Shaping a nanobody for the rhodanese domain of Xenopus Cep41

A binding site that sets acidic side chains beside hydrophobic ones poses a chemical problem: a partner must cover the nonpolar surface without stripping charged groups of water and leaving them uncompensated. Such a site was the subject here, on the rhodanese domain of centrosomal protein of 41 kDa B from Xenopus laevis. All structures and binding outcomes described below were computed, and none was measured.

Target sequence: EDCPFLLLDVRDRDSYDQCHIVGARNYPTAMLSRTMNPFTSEILEYRNAHGKIIILYDEDERIASQAATTMCERGFENLFMLSGGLKVISQKFPQGLT

Starting nanobody: QVQLVESGGGLVQAGGSLRLSCAASGSNLSNDPMGWYRQAPGKERELVAAIISVLGITYYADSVKGRFTISRDNAKNTVYLQMNSLKPEDTAVYYCAAYPGFRPADYWGQGTQVTVSS

In silico complex, binder last:
């Protein structure tokens, strides 16, 4: 059984490499902006899949909200954002960061 | 080596409550998703509830929303499923699963039977 959660860090690679939520994949907005193949095979497997959700985050919601809007326009219905982004997570759940 | 042991199953009348426990040993799973699945005879296993405790995120299947609550006690390395307002259709073997690193479940418990009589 695949994990029910796909957690996507939409910040650039350098930010992701310095600190990110354990288990998150890096999916920078530059990938989402591509005209060809913007979605990874893993993201497509989770798109509207029964019993699965995709969770986006960035530092504070600004970039994640834009990415979420774009993905919703592309038909993603089980898409969520992490409220407050990494700023809130680092305060409330520091042990969940790498 | 991670081990998951479910407990708390049993026979209960419709409308009753049960609390399932999933005790983990061999590793700290507080940063990893964990879930409860159920399988009734002749049916496919279905996700009931899941949690990422470190992020404060929970998920519930539509069939159990408002009746079931998943929670985690990190100090005891234990995940709970509180099941209220039980119905006969909740009758199943309930399994606990863990997803280290958000990868497919490598660790499953052996299951605990829940039987709800009318």
């Amino acid at each position: 059984e695949d994990c029910p959660f796909l957690l996507l860090d939409v910040r650039d690679r350098d930010s992701y490499d310095q600190c990110h939520i354990v288990g998150a994949r890096n999916y920078p907005t530059a990938m989402l902006s591509r005209t060809m193949n913007p979605f990874t095979s893993e993201i497509l497997e989770y798109r509207n899949a029964h019993g699965k959700i995709i969770i986006l985050y960035d530092e504070d919601e600004r970039i994640a909200s834009q990415a979420a809007t774009t993905m919703c326009e592309r038909g993603f219905e089980n898409l969520f954002m992490l409220s407050g982004g990494l700023k809130v997570i680092s305060q409330k759940f520091p042990q969940g960061l790498t | 080596q991670v081990q998951l042991v479910e407990s708390g199953g049993g026979l209960v009348q419709a409308g009753g409550s049960l609390r399932l426990s999933c005790a983990a040993s061999g590793s700290n799973l507080s940063n990893d998703p964990m879930g409860w699945y159920r399988q009734a005879p002749g049916k496919e296993r279905e996700l009931v509830a899941a949690i990422i405790s470190v992020l404060g995120i929970t998920y519930y299947a539509d069939s159990v929303k408002g009746r079931f609550t998943i929670s985690r006690d990190n100090a005891k390395n234990t995940v709970y499923l509180q099941m209220n307002s039980l119905k006969p259709e909740d009758t199943a073997v309930y399994y606990c699963a863990a997803y280290p690193g958000f990868r497919p479940a490598d660790y499953w418990g052996q299951g605990t039977q829940v039987t709800v009589s009318s």

Residues were numbered sequentially along each chain, not by an antibody scheme. In the starting model, the nanobody's CDR3 lay along the target's N-terminal E1, D2, C3 and P4. Its CDR2 covered the target's strand residue F5 and reached toward I89 and F93. Each variant was made from the current lead, initially the starting design, and compared with it. All edits were in the binder.

With Y99F and G101I, the modelled interface deteriorated sharply. F99 kept the tyrosine's contacts with target D2, C3 and P4, while I101 rested against target V22, where glycine had only grazed G23 and R25. Elsewhere, binder D106 gained a hydrogen bond to the target's D2 backbone but approached the like-charged E1, and CDR2 lost contact with target I89 and F93. A branched residue in place of glycine may have distorted CDR3, although the two edits could not be separated.

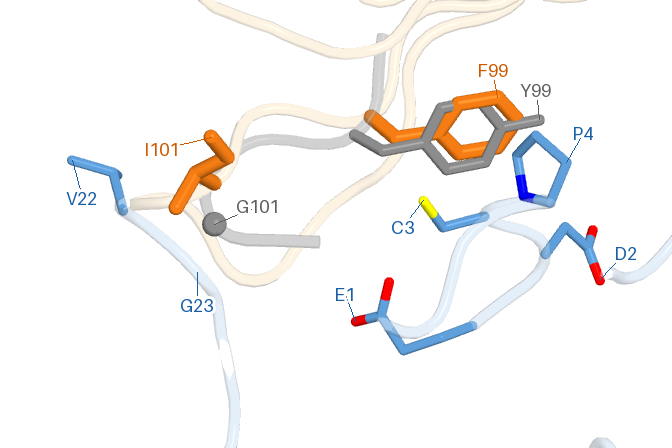
Y99F and G101I near target E1 to P4, V22 and G23, with old side chains in gray, new ones in orange and target residues in blue. These views use one predicted model apiece and draw its polar contacts as dashes; the description keeps to bonds found in a majority of the models.

The variant carrying V54K and P104N ranked lower. K54 still lay against target F93 and N104 against target D2, but the backbone hydrogen bond between binder A105 and target E1 disappeared. Removing the proline may have loosened that stretch of CDR3.

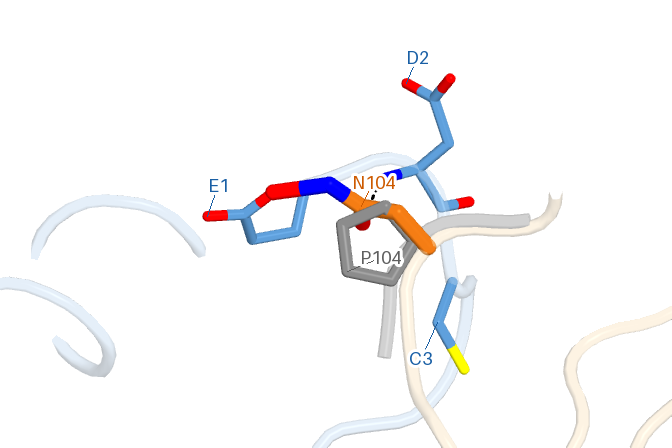
P104N beside target E1, D2 and C3.

Pairing P33M with P104N was computed to be strongly unfavorable. The binder could no longer be placed reliably, so its new contacts were unknown. In the current lead, P33 of CDR1 fitted against target C3 and F5, a space that may not have suited a long, flexible methionine.

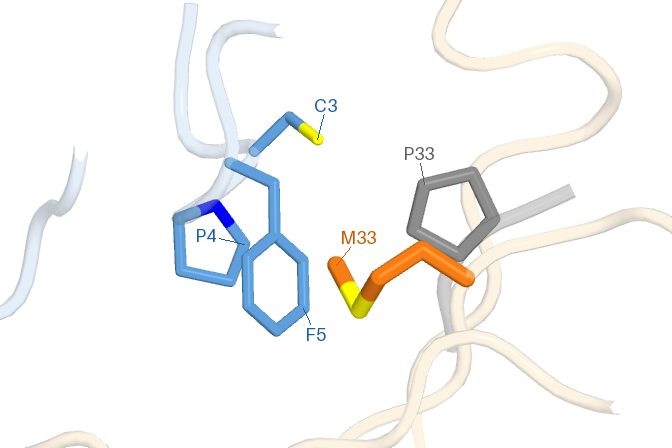
P33M with target C3, P4 and F5.

I57F with Y99K ranked far lower, again without a dependable binding geometry. I57 had sat among target F5, I55 and L82, and Y99 had covered target D2 to P4. Crowding by the new ring at 57 and loss of the ring at 99 were both plausible causes.

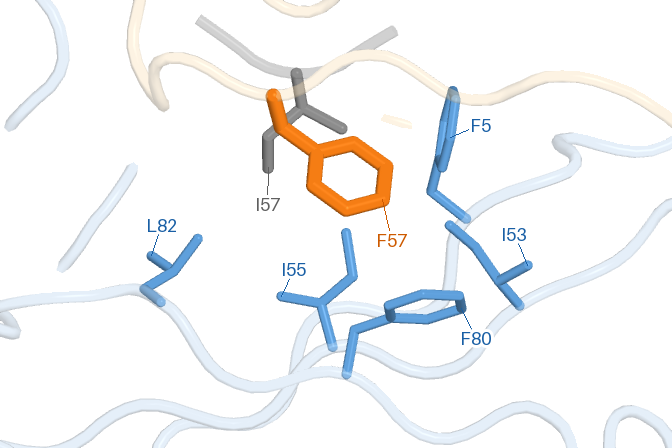
I57F among target F5, I53, I55, F80 and L82.

N31H and Y99I together brought a large deterioration and left the complex poorly defined. The edits replaced an asparagine that had hydrogen-bonded to the target's Q95 backbone and the tyrosine lying over the target's N-terminal segment. Isoleucine, though hydrophobic, may have been a poor substitute for a flat aromatic face.

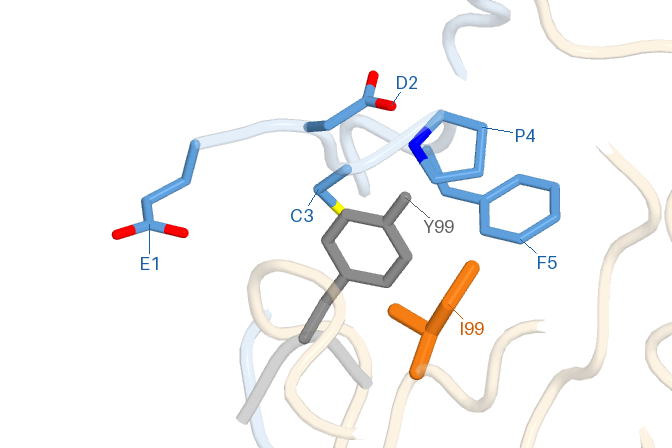
Y99I beside target E1 to F5.

The combination of I52V and F102H was computed to be unfavorable. V52 still touched target F5. H102 retained the phenylalanine's contacts with target C3, L7 and G23, but exchanged packing against F5 for a hydrogen bond to its backbone. Both edits reduced the nonpolar surface offered to that residue, which the new bond apparently did not repay.

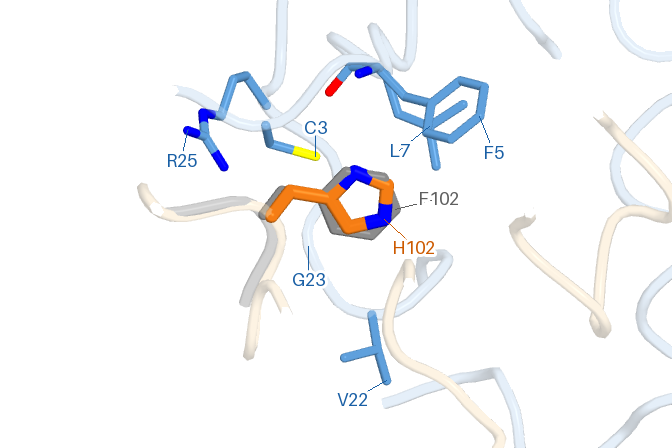
F102H among target C3, F5, L7, V22, G23 and R25.

When G56K was combined with F102D, the design ranked lower. K56 reached target F93, where glycine had made no persistent contact, but D102 no longer engaged the target. The patch formed by target C3, F5, L7 and G23 thus lost its aromatic cover, probably because a short carboxylate was better accommodated in water.

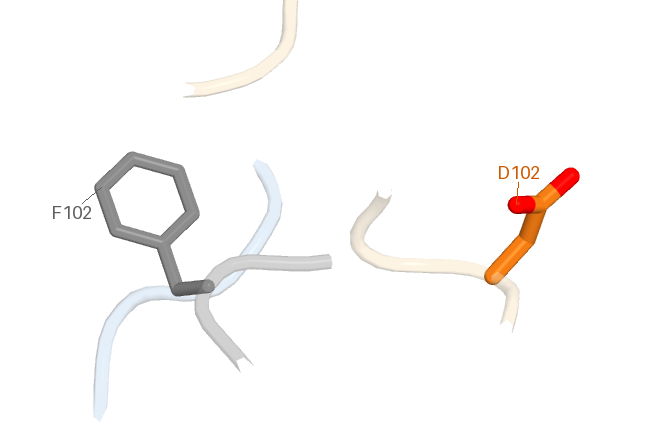
F102D, with the old binder laid onto the new pose and no target residue close enough to be drawn.

With Y59L and G101N, the modelled interface improved. L59 met target F5 and I53, as the tyrosine had, and N101 only brushed target V22, G23 and R25. Leucine may have fitted the hydrophobic strands more comfortably, but the nearly unchanged contacts did not explain the gain. This variant became the current lead.

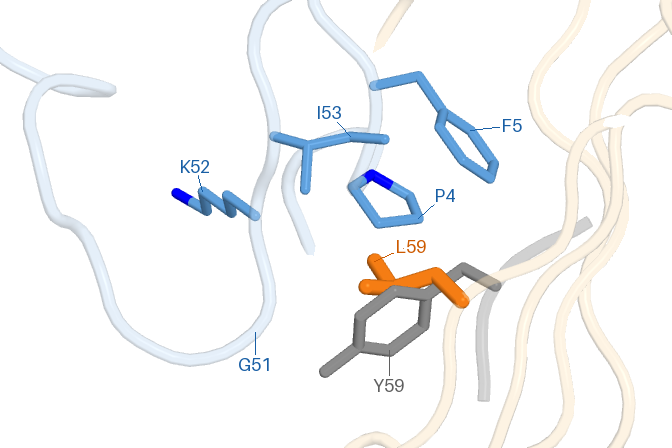
Y59L beside target P4, F5, G51, K52 and I53.

N31Q and P104V left the ranking essentially unchanged. Q31 hydrogen-bonded to the target's Q95 backbone, which N31 only skirted in the current lead, and V104 remained as marginal to target E1 to C3 as the proline. Binder R103 gained a backbone hydrogen bond with target C3 but neared the like-charged R25, and contacts with target P4, G51 and F93 were lost. The gains and losses appeared to cancel, and neither edit was kept.

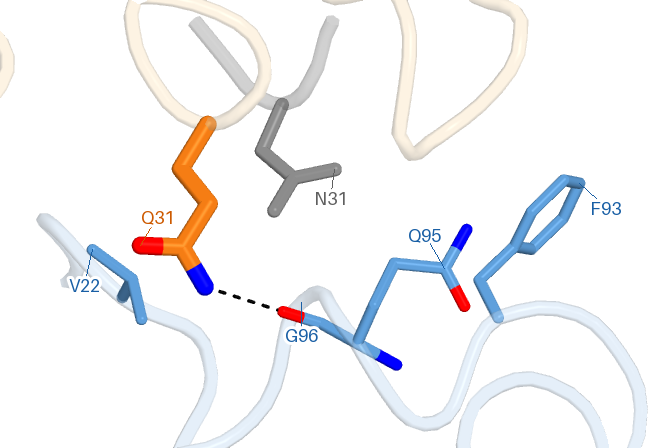
N31Q near target V22, F93, Q95 and G96.

The variant with L55T and A105V ranked about level with the current lead. T55 kept the leucine's contact with target L82 but not with I89, and V105 lost the backbone hydrogen bond to target E1. New contacts with target V22 and D2 may have compensated, and the losses suggested that neither interaction was indispensable.

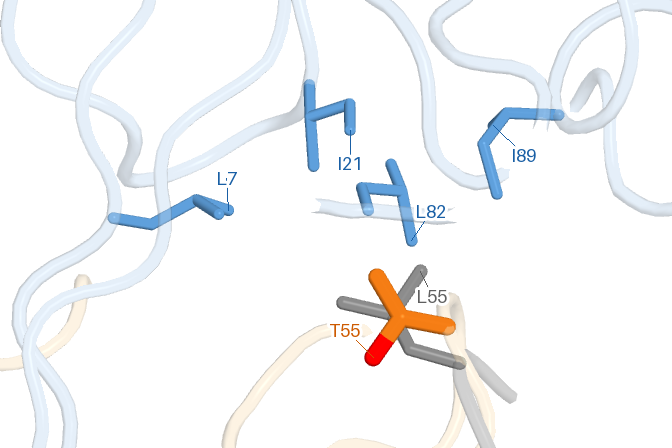
L55T near target L7, I21, L82 and I89.

I52L together with N101H made the modelled interface deteriorate. L52 remained against target F5, and H101 formed a hydrogen bond through its own backbone to target R25, previously a glancing contact. Binder L55 gained target L7 while L47 lost target G51. These shifts offered no clear explanation, although the altered branching at 52 may have fitted F5 less well.

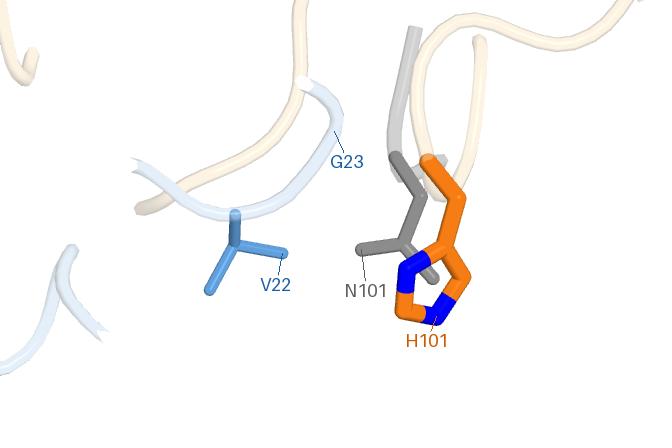
N101H beside target V22 and G23.

V54I and N101G were computed to be roughly neutral and were not retained. I54 touched target F93 as valine had, and the restored glycine stayed at the fringe of target G23 and R25. This hinted that Y59L had supplied more of the earlier gain than G101N, though the accompanying edit prevented a clean test.

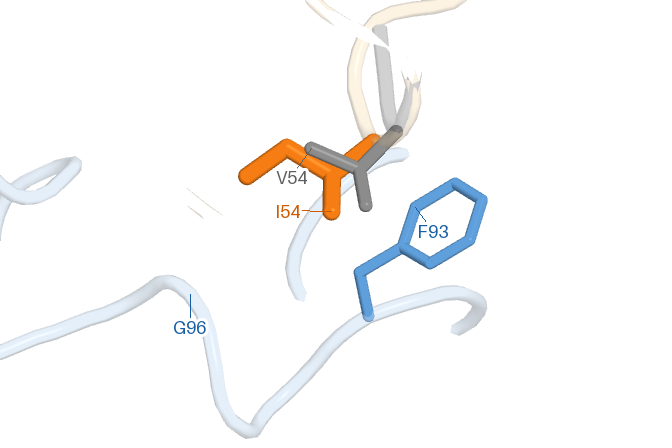
V54I beside target F93 and G96.

P33N combined with A50G ranked much lower. N33 kept the proline's contact with target F5 but lost C3, while G50 gave up the alanine's contact with target P4 and scarcely reached F5. Binder I57 also came away from F5. The two small nonpolar side chains had probably provided a close fit that an amide and a glycine could not reproduce.

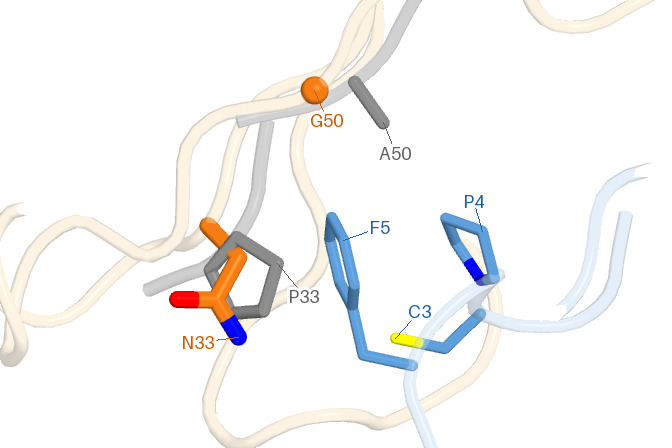
P33N and A50G against target C3, P4 and F5.

The edits F102Y and P104R were computed to be favorable. Y102 preserved the ring's contacts with target C3, F5, L7 and G23 and added a hydrogen bond from its backbone to target R25. R104 lay against target D2 and formed a salt bridge with it, where proline had made only faint contact. Charge pairing alongside intact aromatic cover was a reasonable explanation, though neither edit was tested alone. Both entered the current lead.

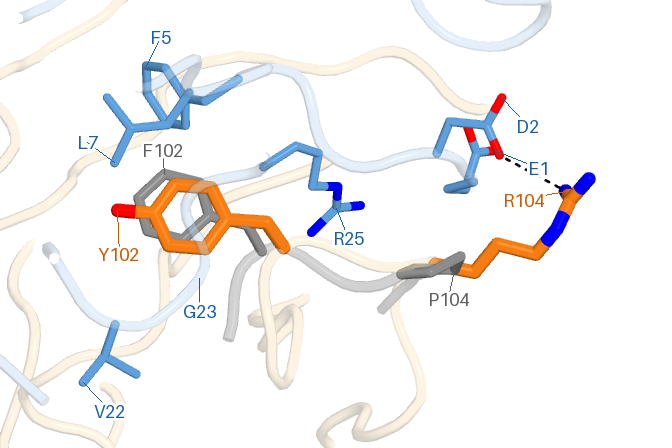
F102Y and P104R with target E1, D2, F5, L7, V22, G23 and R25.

Y99H with Y102V was strongly unfavorable in the model, which yielded no trustworthy placement of the binder. The two tyrosines had covered target D2 to P4 and the patch around F5 and L7. A smaller, more polar ring and a short branched side chain presumably could not span the same surface.

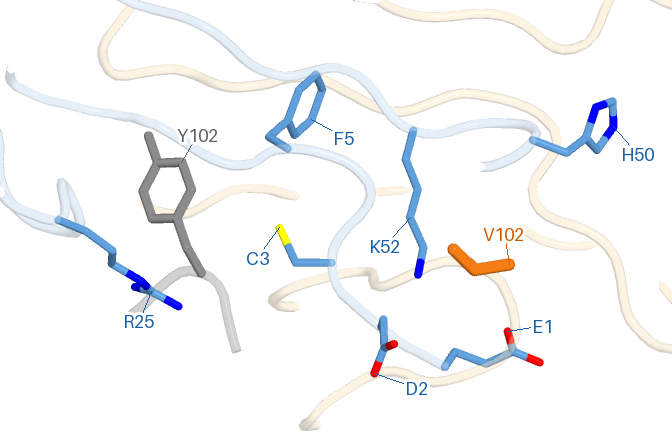
Y102V, with the variant laid onto the earlier design's pose, shown with target E1, D2, C3, F5, R25, H50 and K52.

The variant bearing S53W and Y99F ranked higher and became the current lead. W53 lay against target F93, which serine had hardly reached, and F99 added target E1 to the tyrosine's contacts with D2, C3 and P4. Binder N31 now hydrogen-bonded to the target's G96 backbone and touched L97. The tryptophan plausibly extended the hydrophobic interface, but its share was not isolated. The tolerance of F99 here also pointed to G101I as the likelier liability in the first variant, albeit in a different background.

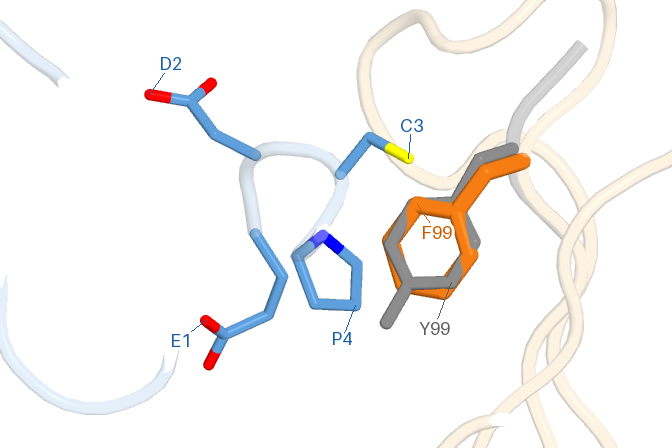
Y99F against target E1, D2, C3 and P4.

This design was the best overall. It carried S53W, Y59L, Y99F, G101N, F102Y and P104R, ranked far above the start, and had a confidently predicted interface.

Final nanobody: QVQLVESGGGLVQAGGSLRLSCAASGSNLSNDPMGWYRQAPGKERELVAAIIWVLGITLYADSVKGRFTISRDNAKNTVYLQMNSLKPEDTAVYYCAAFPNYRRADYWGQGTQVTVSS

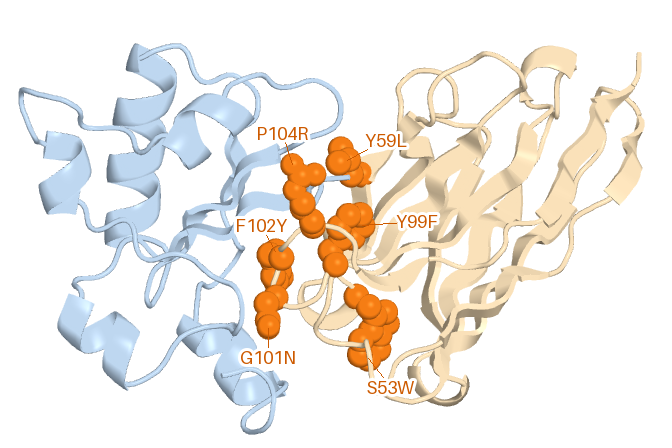
The whole final complex, with the target in pale blue, the binder in pale orange and side chains that differ from the start as orange spheres.

Taken together, the predictions favored close nonpolar cover of the target's C3, P4 and F5. In the binder, that meant compact P33 and A50, aliphatic I52, I57 and L59, and phenylalanine or tyrosine at both 99 and 102. At the edges, they favored an arginine at 104 paired with target D2 and a tryptophan at 53 against target F93, while framework R45 paired with target E1 in the final model. Binder positions 31, 54, 55 and 105 tolerated some change. The predictions argued against replacing either of those CDR3 rings with a smaller, polar or charged side chain, disturbing the residues around target F5 at 33, 50, 52 and 57, or placing a bulky residue at 101 or an asparagine at 104. Because every variant carried two edits, each of these preferences remained an inference.